# Side-chain swaps in a minibinder against 7,8-dihydroneopterin aldolase

Target, 7,8-dihydroneopterin aldolase from Moraxellaceae: MDKVLIEGLRVNAVIGVFDWERQIEQPILIDIVMLVDTRAAAVSDDLNDAVNYALASEQITELTQSLQPQLLETLADRLAEMLLNNYPTVESVQVRVKKPLAVKSAQAVGIEIIRERHALLARSGK

Starting binder, 64 residues: GPPTPEELAFWEEQLRMYQNNAAKLRELAKTSPDAGELREKLADTEQLVKDAKEVRRRIKAVLQ

Folding the sequences together gives this model.
């Protein structure tokens, strides 16, 4: 299965559980891998047949900033759900979210999740 | 390669965020019982401001 990538997307947003974290923005580093068949787009050369990664990046930024989540787990899960919903041809999405300023001695801390379309459908009862 | 106007815009945005963060953390440090951890974060944030100002200065000097 082919991959559409968004690498190193940097979003300044509110994230965390502590009162002081709720008052400041932090950079969040986001990497996305979307599993999709790209052959139709390759044949047609038509954006309508492709995953529009520029639009996806804008949607990721907007959700991250509006959600203001406490946990990275919540952010990653909501980003994966949004991408699967908005891009019906994507069968699976990998989301990595990192906080580069959270632990001084670490380059970053974060999580990486995988969500598949068939699991999303089971969760919605369809 | 040489710095670009896009790199300058990036560092100006980081500086704005770090300055705003430092201002918020200073206010919280005045009234928080957990001031030790908060002061550590404030000191780190003030260092980020200082470093970002220096990067911006160097970029501006090249673009001028």
């Amino acid at each position: 299965m082919d991959k559409v990538l968004i690498e190193g997307l940097r979003v300044n947003a509110v994230i965390g559980v502590f009162d002081w974290e709720r008052q400041i923005e932090q950079p969040i580093l986001i990497d996305i891998v979307m599993l999709v068949d790209t052959r139709a787009a390759a044949v047609s050369d038509d954006l309508n047949d492709a995953v529009n990664y520029a639009l996806a990046s804008e949607q990721i930024t907007e959700l991250t900033q509006s959600l203001q989540p406490q946990l990275l787990e919540t952010l990653a899960d909501r980003l994966a759900e949004m991408l699967l919903n908005n891009y019906p041809t994507v069968e699976s999405v990998q989301v990595r979210v990192k906080k580069p300023l959270a632990v001084k001695s670490a380059q970053a801390v974060g999580i990486e999740i995988i969500r598949e379309r068939h699991a999303l459908l089971a969760r919605s009862g369809k | 390669g040489p710095p670009t106007p896009e790199e300058l815009a990036f560092w100006e945005e980081q500086l704005r965020m770090y300055q705003n963060n430092a201002a918020k953390l200073r206010e919280l440090a005045k009234t928080s019982p957990d001031a030790g951890e908060l002061r550590e974060k404030l000191a780190d944030t003030e260092q980020l401001v200082k470093d970002a100002k220096e990067v911006r200065r160097r970029i501006k000097a090249v673009l001028q």

The site comprised the target's Arg10, Asn12, Gln26 and Pro27 in strands, Trp20 and Gln23 in helical structure, and Ile24, Glu25, Leu101 and Lys104 in loops. The binder met it with two helices, the first running from the target's Arg10 to its Trp20 and the second facing its Trp20, Leu101 and Lys104. No binder was made or tested; all structures and outcomes were computed.

## Candidate 1

Relative to the starting design, swapping leucine 25 to arginine and aspartate 44 to tyrosine gave a much poorer predicted binder. The binder's Leu25 had packed against the target's Trp20 and Ile24, and its Asp44 had formed a salt bridge with the target's Lys104. The variant had no reliable pose. Placing a charge against nonpolar side chains and removing an ion pair could each have contributed.

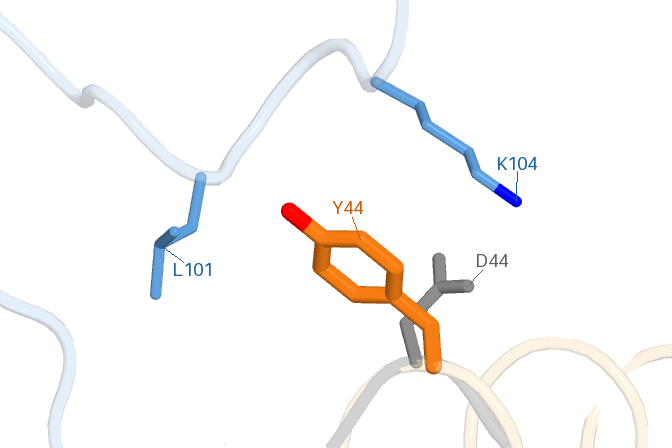
Aspartate 44 to tyrosine near the target's Leu101 and Lys104, laid onto the earlier pose, with the old side chain gray, the new one orange and target residues blue. Dashes in these pictures mark polar contacts in a single prediction; the text counts only contacts that most of the models share.

## Candidate 2

The variant with glutamate 13 to leucine and glutamine 14 to tyrosine was predicted to bind far worse. The binder's Glu13 had grazed the target's Asn12, and its Gln14 had hydrogen-bonded to the target's Arg10. No dependable pose emerged, perhaps because this polar stretch of strand suited the two more hydrophobic replacements poorly.

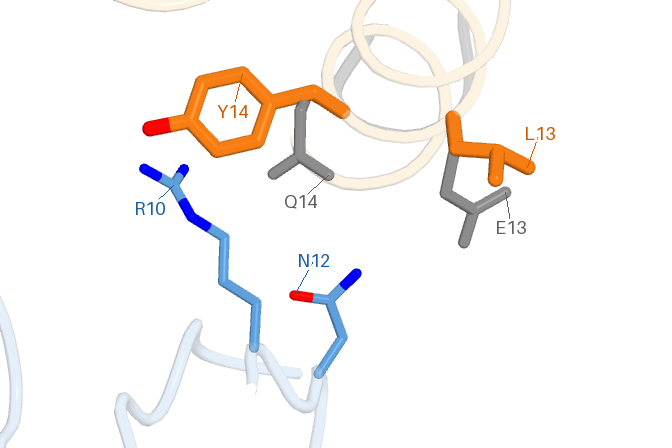
Glutamine 14 to tyrosine and glutamate 13 to leucine, with the target's Arg10 and Asn12.

## Candidate 3

Swapping leucine 25 to phenylalanine and glutamate 37 to leucine was classed as enhancing predicted affinity, and this candidate became the running best. Like the leucine before it, the binder's Phe25 packed against the target's Trp20 and Ile24, plausibly offering a broader nonpolar face. In the second helix, Leu37 brushed the same tryptophan, whereas the glutamate had made no lasting contact.

Elsewhere, the binder's Tyr18 gained a hydrogen bond to the target's Arg10 and its Lys24 packed against the target's Ile24, while its Lys41 lost a hydrogen bond to the backbone of the target's Leu101. Neither swap could be credited alone.

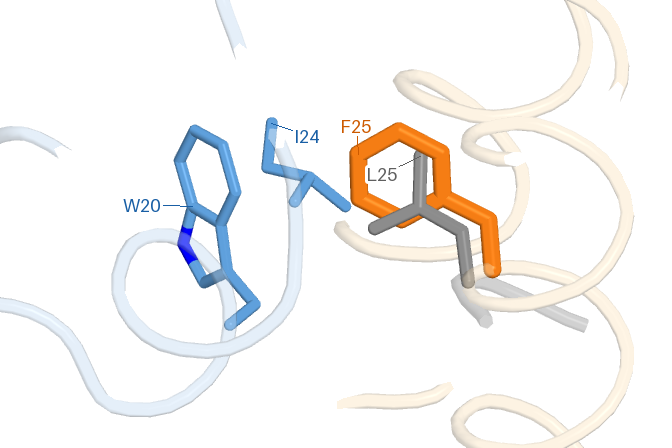
Leucine 25 to phenylalanine, with the target's Trp20 and Ile24.

## Candidate 4

Phenylalanine 10 to tyrosine with tyrosine 18 to tryptophan yielded a better predicted binder, and both swaps were carried forward. The binder's Tyr10 kept the ring packing against the target's Arg10. Its Trp18 gave up the tyrosine's hydrogen bond to that arginine and rested on the target's Pro27 and Leu101, nonpolar partners well suited to a large indole ring. The binder's Gln14 moved its hydrogen bond from the target's Arg10 to Asn12, and its Leu48 largely withdrew from the target's Leu101.

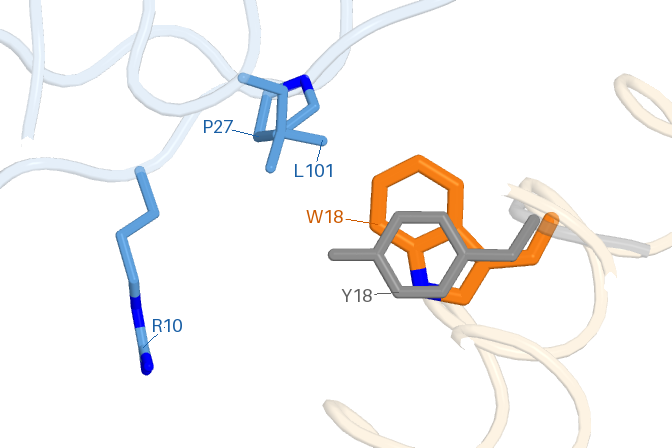
Tyrosine 18 to tryptophan, with the target's Arg10, Pro27 and Leu101.

## Candidate 5

Relative to the running best, aspartate 44 to glycine made the binder poorer in the prediction. The salt bridge to the target's Lys104 disappeared, and the binder's Trp18 lost its packing on the target's Pro27 and Leu101. This single swap showed that the position mattered, although the cost could have reflected either the missing charge or glycine's tendency to loosen a helix.

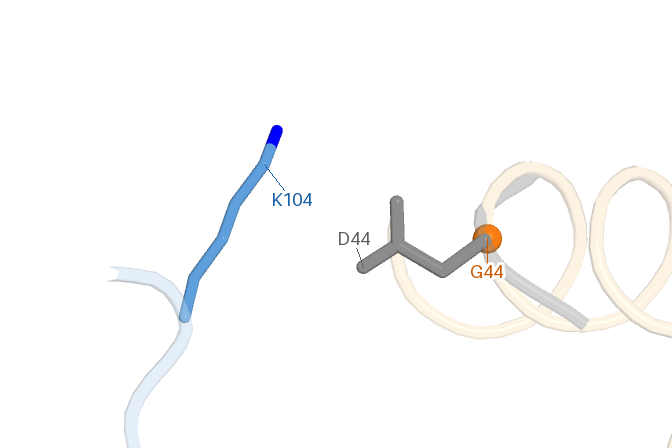
Aspartate 44 to glycine, with the target's Lys104.

## Candidate 6

The variant carrying methionine 17 to glutamate and leucine 48 to alanine was expected to bind much more weakly, and it had no trustworthy pose. The binder's Met17 had lain across the target's Asn12, Glu25 and Gln26, while its Leu48 had only skimmed the target's Leu101. A carboxylate beside the target's Glu25 may have been repelled, though the shortened side chain at position 48 could also have mattered.

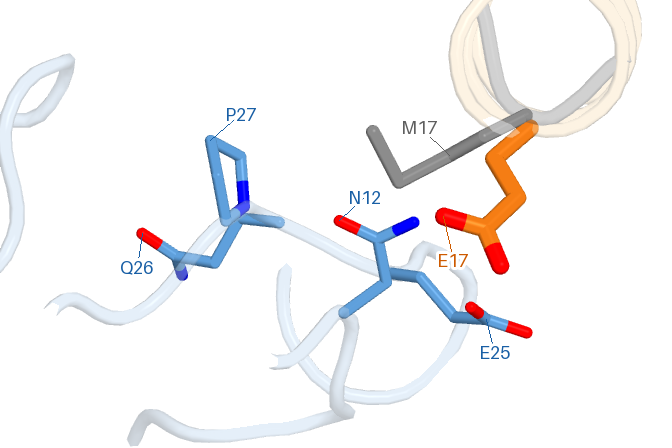
Methionine 17 to glutamate, laid onto the earlier pose, with the target's Asn12, Glu25, Gln26 and Pro27.

## Candidate 7

Swapping phenylalanine 25 to tryptophan and leucine 48 to phenylalanine sharply reduced predicted affinity. The binder's Trp25 still packed against the target's Trp20 and Ile24 and added a hydrogen bond to the Trp20 backbone, while its Phe48 lost the leucine's faint contact with the target's Leu101.

The binder's Trp18 and Leu37 gained packing on the target's Ile24 and Trp20, respectively. Its Gln14 lost the bond to the target's Asn12, and its Lys24 left the target's Ile24. These mixed changes did not explain so large a decline.

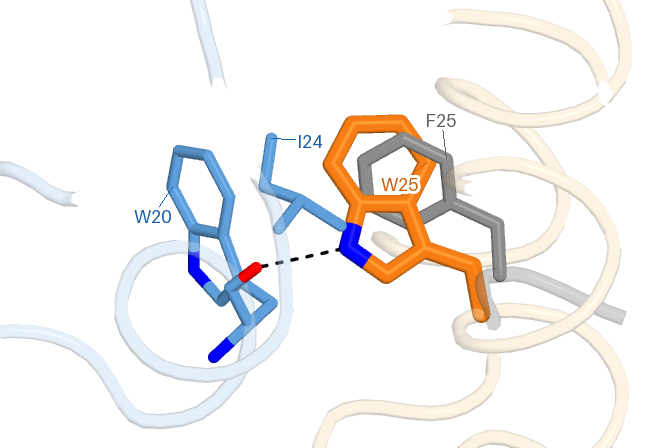
Phenylalanine 25 to tryptophan, with the target's Trp20 and Ile24.

## Candidate 8

Phenylalanine 25 to histidine with lysine 41 to arginine produced a far worse predicted binder that could not be placed with confidence. Both original side chains had packed against the target's Trp20, with the phenylalanine also reaching Ile24. The smaller, more polar histidine may have covered this patch poorly, and the arginine may have fitted differently despite keeping the charge.

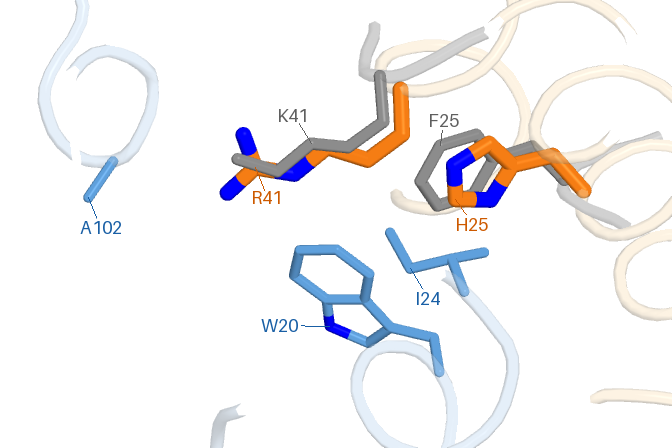
Phenylalanine 25 to histidine and lysine 41 to arginine, with the target's Trp20, Ile24 and Ala102.

## Candidate 9

Relative to the running best, tyrosine 10 to lysine and phenylalanine 25 to isoleucine made modelled binding much poorer. The binder's Lys10 lost the ring's contact with the target's Arg10, as might be expected of like charges. Its Ile25 left the target's Trp20 and only grazed Ile24, suggesting that a short, branched side chain lacked the reach. The binder's Gln14 also switched from the target's Asn12 back to Arg10, and its Trp18 came off the target's Pro27.

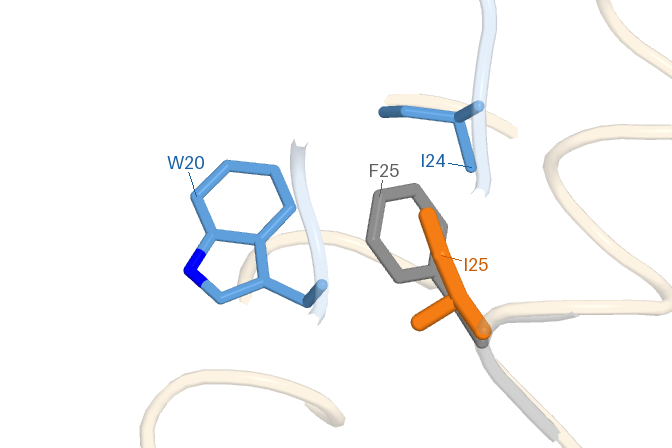
Phenylalanine 25 to isoleucine, with the target's Trp20 and Ile24.

## Candidate 10

The variant with methionine 17 to arginine and lysine 24 to leucine was predicted to bind far worse, and its pose was unresolved. The methionine had packed against the target's Asn12, Glu25 and Gln26, and the lysine against the target's Ile24. Although arginine could in principle have paired with that glutamate, both charges tried at binder position 17 had now accompanied large losses, hinting that the spot favored an uncharged side chain.

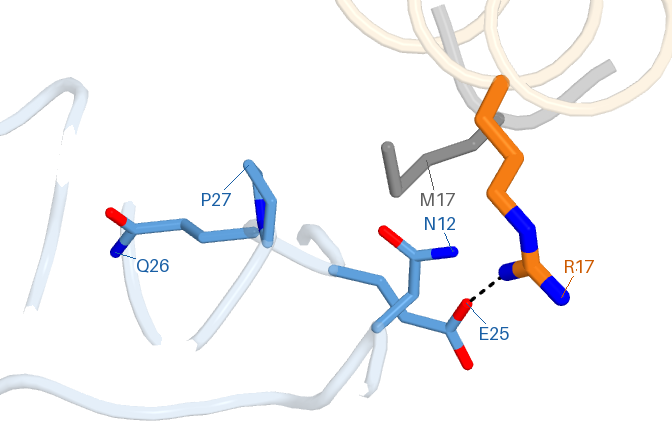
Methionine 17 to arginine, with the target's Asn12, Glu25, Gln26 and Pro27.

## Candidate 11

Swapping glutamate 13 to glutamine and leucine 38 to tyrosine was classed as reducing predicted affinity. As before, binder position 13 grazed the target's Asn12 and position 38 packed against the target's Trp20. However, the binder's Leu28 lost its contact with the target's Gln23. The bulkier tyrosine may have displaced this end of the interface, but the evidence was indirect.

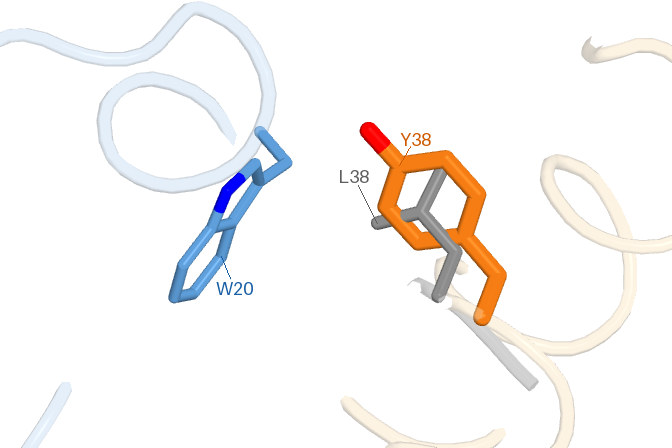
Leucine 38 to tyrosine, with the target's Trp20.

## Candidate 12

Tyrosine 10 to lysine, tryptophan 18 to tyrosine and alanine 29 to leucine together gave a worse predicted binder. The binder's Lys10 again failed to engage the target's Arg10, and its Tyr18 traded packing on the target's Pro27 and Leu101 for a hydrogen bond to that arginine. Position 29 stayed out of contact.

The binder's Gln14 left the target's Asn12 to bond with and pack against Arg10, and its Leu48 returned to the target's Leu101. These gains apparently did not offset the lost aromatic packing.

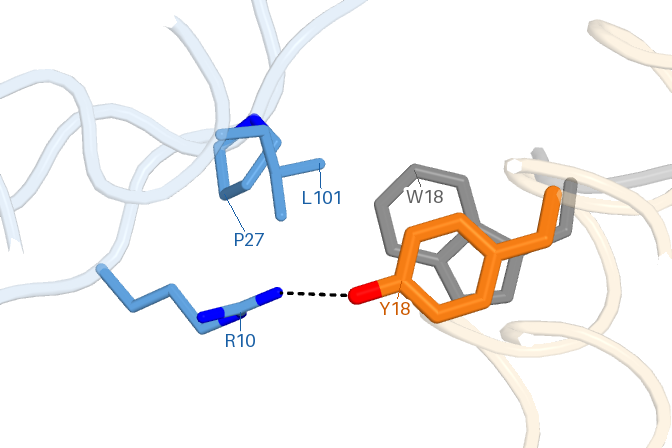
Tryptophan 18 to tyrosine, with the target's Arg10, Pro27 and Leu101.

## Candidate 13

Relative to the running best, tyrosine 10 to aspartate, lysine 24 to threonine and leucine 48 to valine made a much poorer predicted binder. The binder's Asp10 replaced ring packing with a salt bridge to the target's Arg10, its Thr24 touched the target's Gln23 as well as Ile24, and its Val48 no longer reached the target's Leu101. The binder's Gln14 exchanged its bond to the target's Asn12 for packing on Arg10. The contacts offered no clear explanation, though all three new residues tend to form helices less readily than those they replaced.

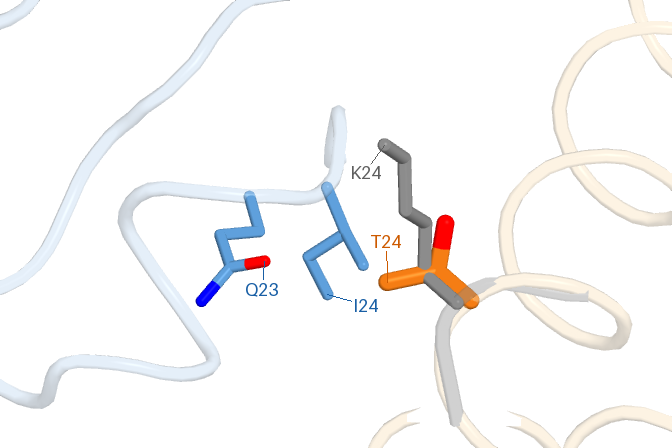
Lysine 24 to threonine, with the target's Gln23 and Ile24.

## Candidate 14

The asparagine 20 to arginine variant was predicted to bind better and became the running best. The asparagine, in the first helix, had made no steady contact, whereas the longer, positively charged arginine formed a salt bridge with the target's Glu25. The binder's Lys24 also gained packing against the target's Gln23. The gain belonged to this one swap, most plausibly through the new ion pair.

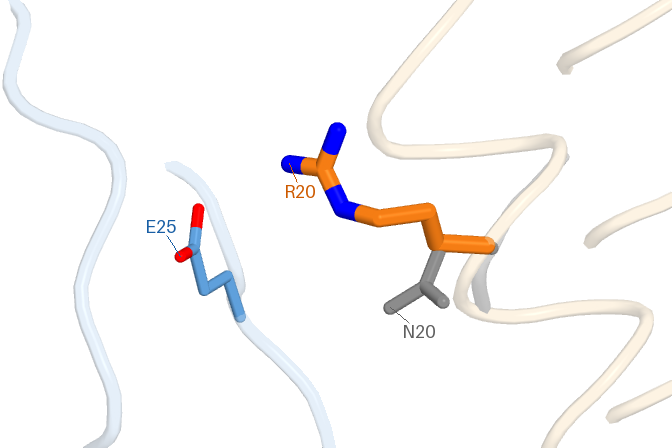
Asparagine 20 to arginine, with the target's Glu25.

## Candidate 15

Swapping tyrosine 10 to glutamate, methionine 17 to phenylalanine and arginine 20 to histidine greatly reduced predicted affinity. The binder's Glu10 did not engage the target's Arg10 despite its opposite charge, and its His20 lost the salt bridge to the target's Glu25. Its Phe17 kept the methionine's partners and added the target's Pro27.

The binder's Leu37 and Asp44 gained packing on the target's Trp20 and Lys104, respectively, while its Gln14 lost the bond to the target's Asn12. The losses seemingly outweighed the added packing, and the phenylalanine's own effect remained unknown.

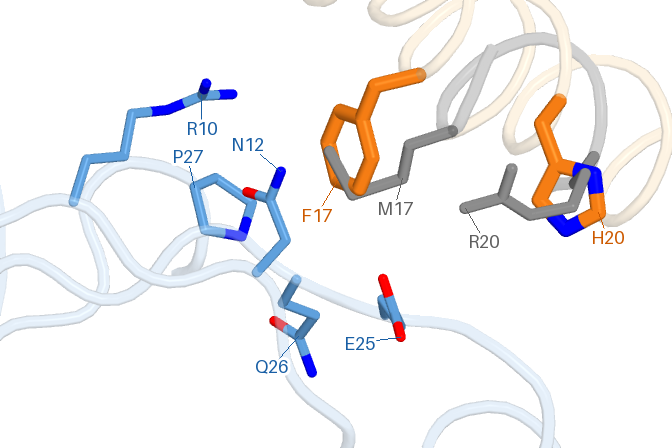
Methionine 17 to phenylalanine and arginine 20 to histidine, with the target's Arg10, Asn12, Glu25, Gln26 and Pro27.

## Candidate 16

Lysine 30 to alanine gave an about equivalent predicted binder, and the running best was unchanged. Neither side chain at this first-helix position made lasting contact with the target, consistent with the neutral result.

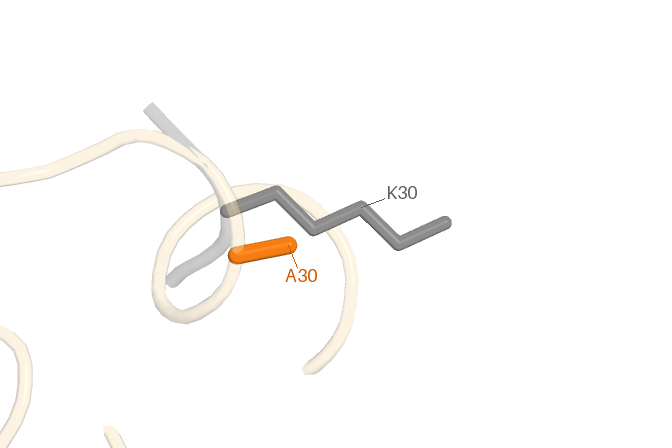
Lysine 30 to alanine, with no target residue close enough to be drawn.

## Candidate 17

Relative to the running best, tryptophan 11 to glutamate, lysine 30 to alanine and alanine 52 to threonine made a better predicted binder, and all three were retained. None of these positions had steady target contact before or after, so contacts did not explain the gain. Because the swap at position 30 had been neutral alone, the other two were the likelier contributors, perhaps through the binder's own fold or surface.

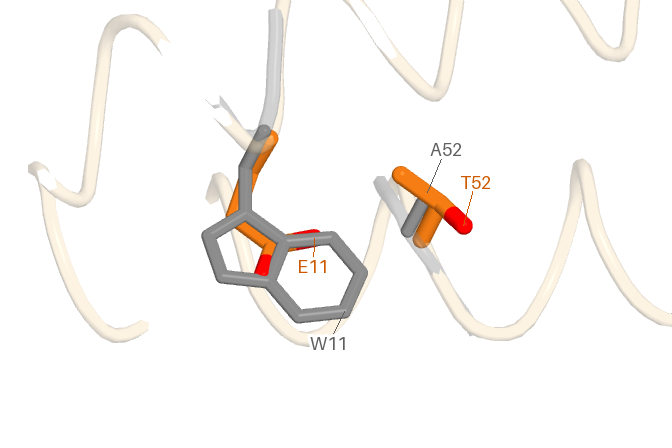
Tryptophan 11 to glutamate and alanine 52 to threonine, with no target residue close enough to be drawn.

## The final design and the target's preferences

Candidate 17 was the overall best, with a confidently modelled interface and far better predicted binding than the starting design. It carried the swaps to Tyr10, Glu11, Trp18, Arg20, Phe25, Ala30, Leu37 and Thr52.

Final binder: GPPTPEELAYEEEQLRMWQRNAAKFRELAATSPDAGLLREKLADTEQLVKDTKEVRRRIKAVLQ

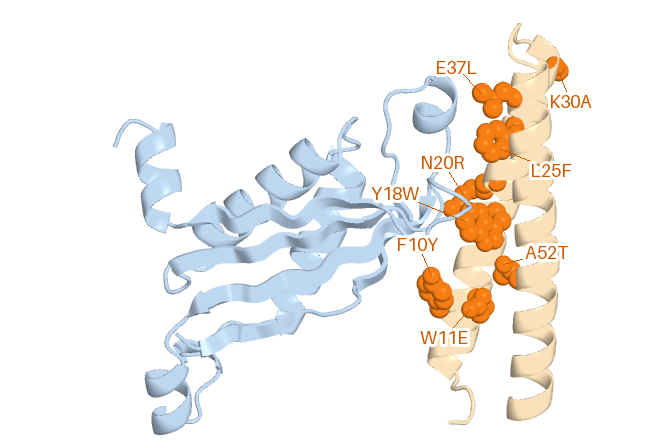
The final complex, with the target pale blue, the binder pale orange and the side chains that differ from the start as orange spheres.

The predictions favored nonpolar packing around the target's Trp20, Gln23 and Ile24, supplied by the binder's Phe25, Leu28 and Leu38 and the long side chains of its Lys24 and Lys41. They also favored an aromatic ring at binder position 10 against the target's Arg10, methionine at 17 across the target's Asn12, Glu25 and Gln26, and tryptophan at 18 on the target's Pro27 and Leu101.

Single swaps most directly supported arginine at binder position 20, opposite the target's Glu25, and aspartate at 44, opposite the target's Lys104. The final model also had hydrogen bonds from the binder's Glu13 and Gln14 to the target's Asn12, and from its Asn21, which was never varied, to the backbone of the target's Glu25.

The predictions disfavored glycine at binder position 44. Less certainly, since these swaps came in combinations, they disfavored charges at 10 or 17, tyrosine at 14 or 38, replacing Leu48, and replacing Phe25 with a polar, bulkier or shorter branched side chain.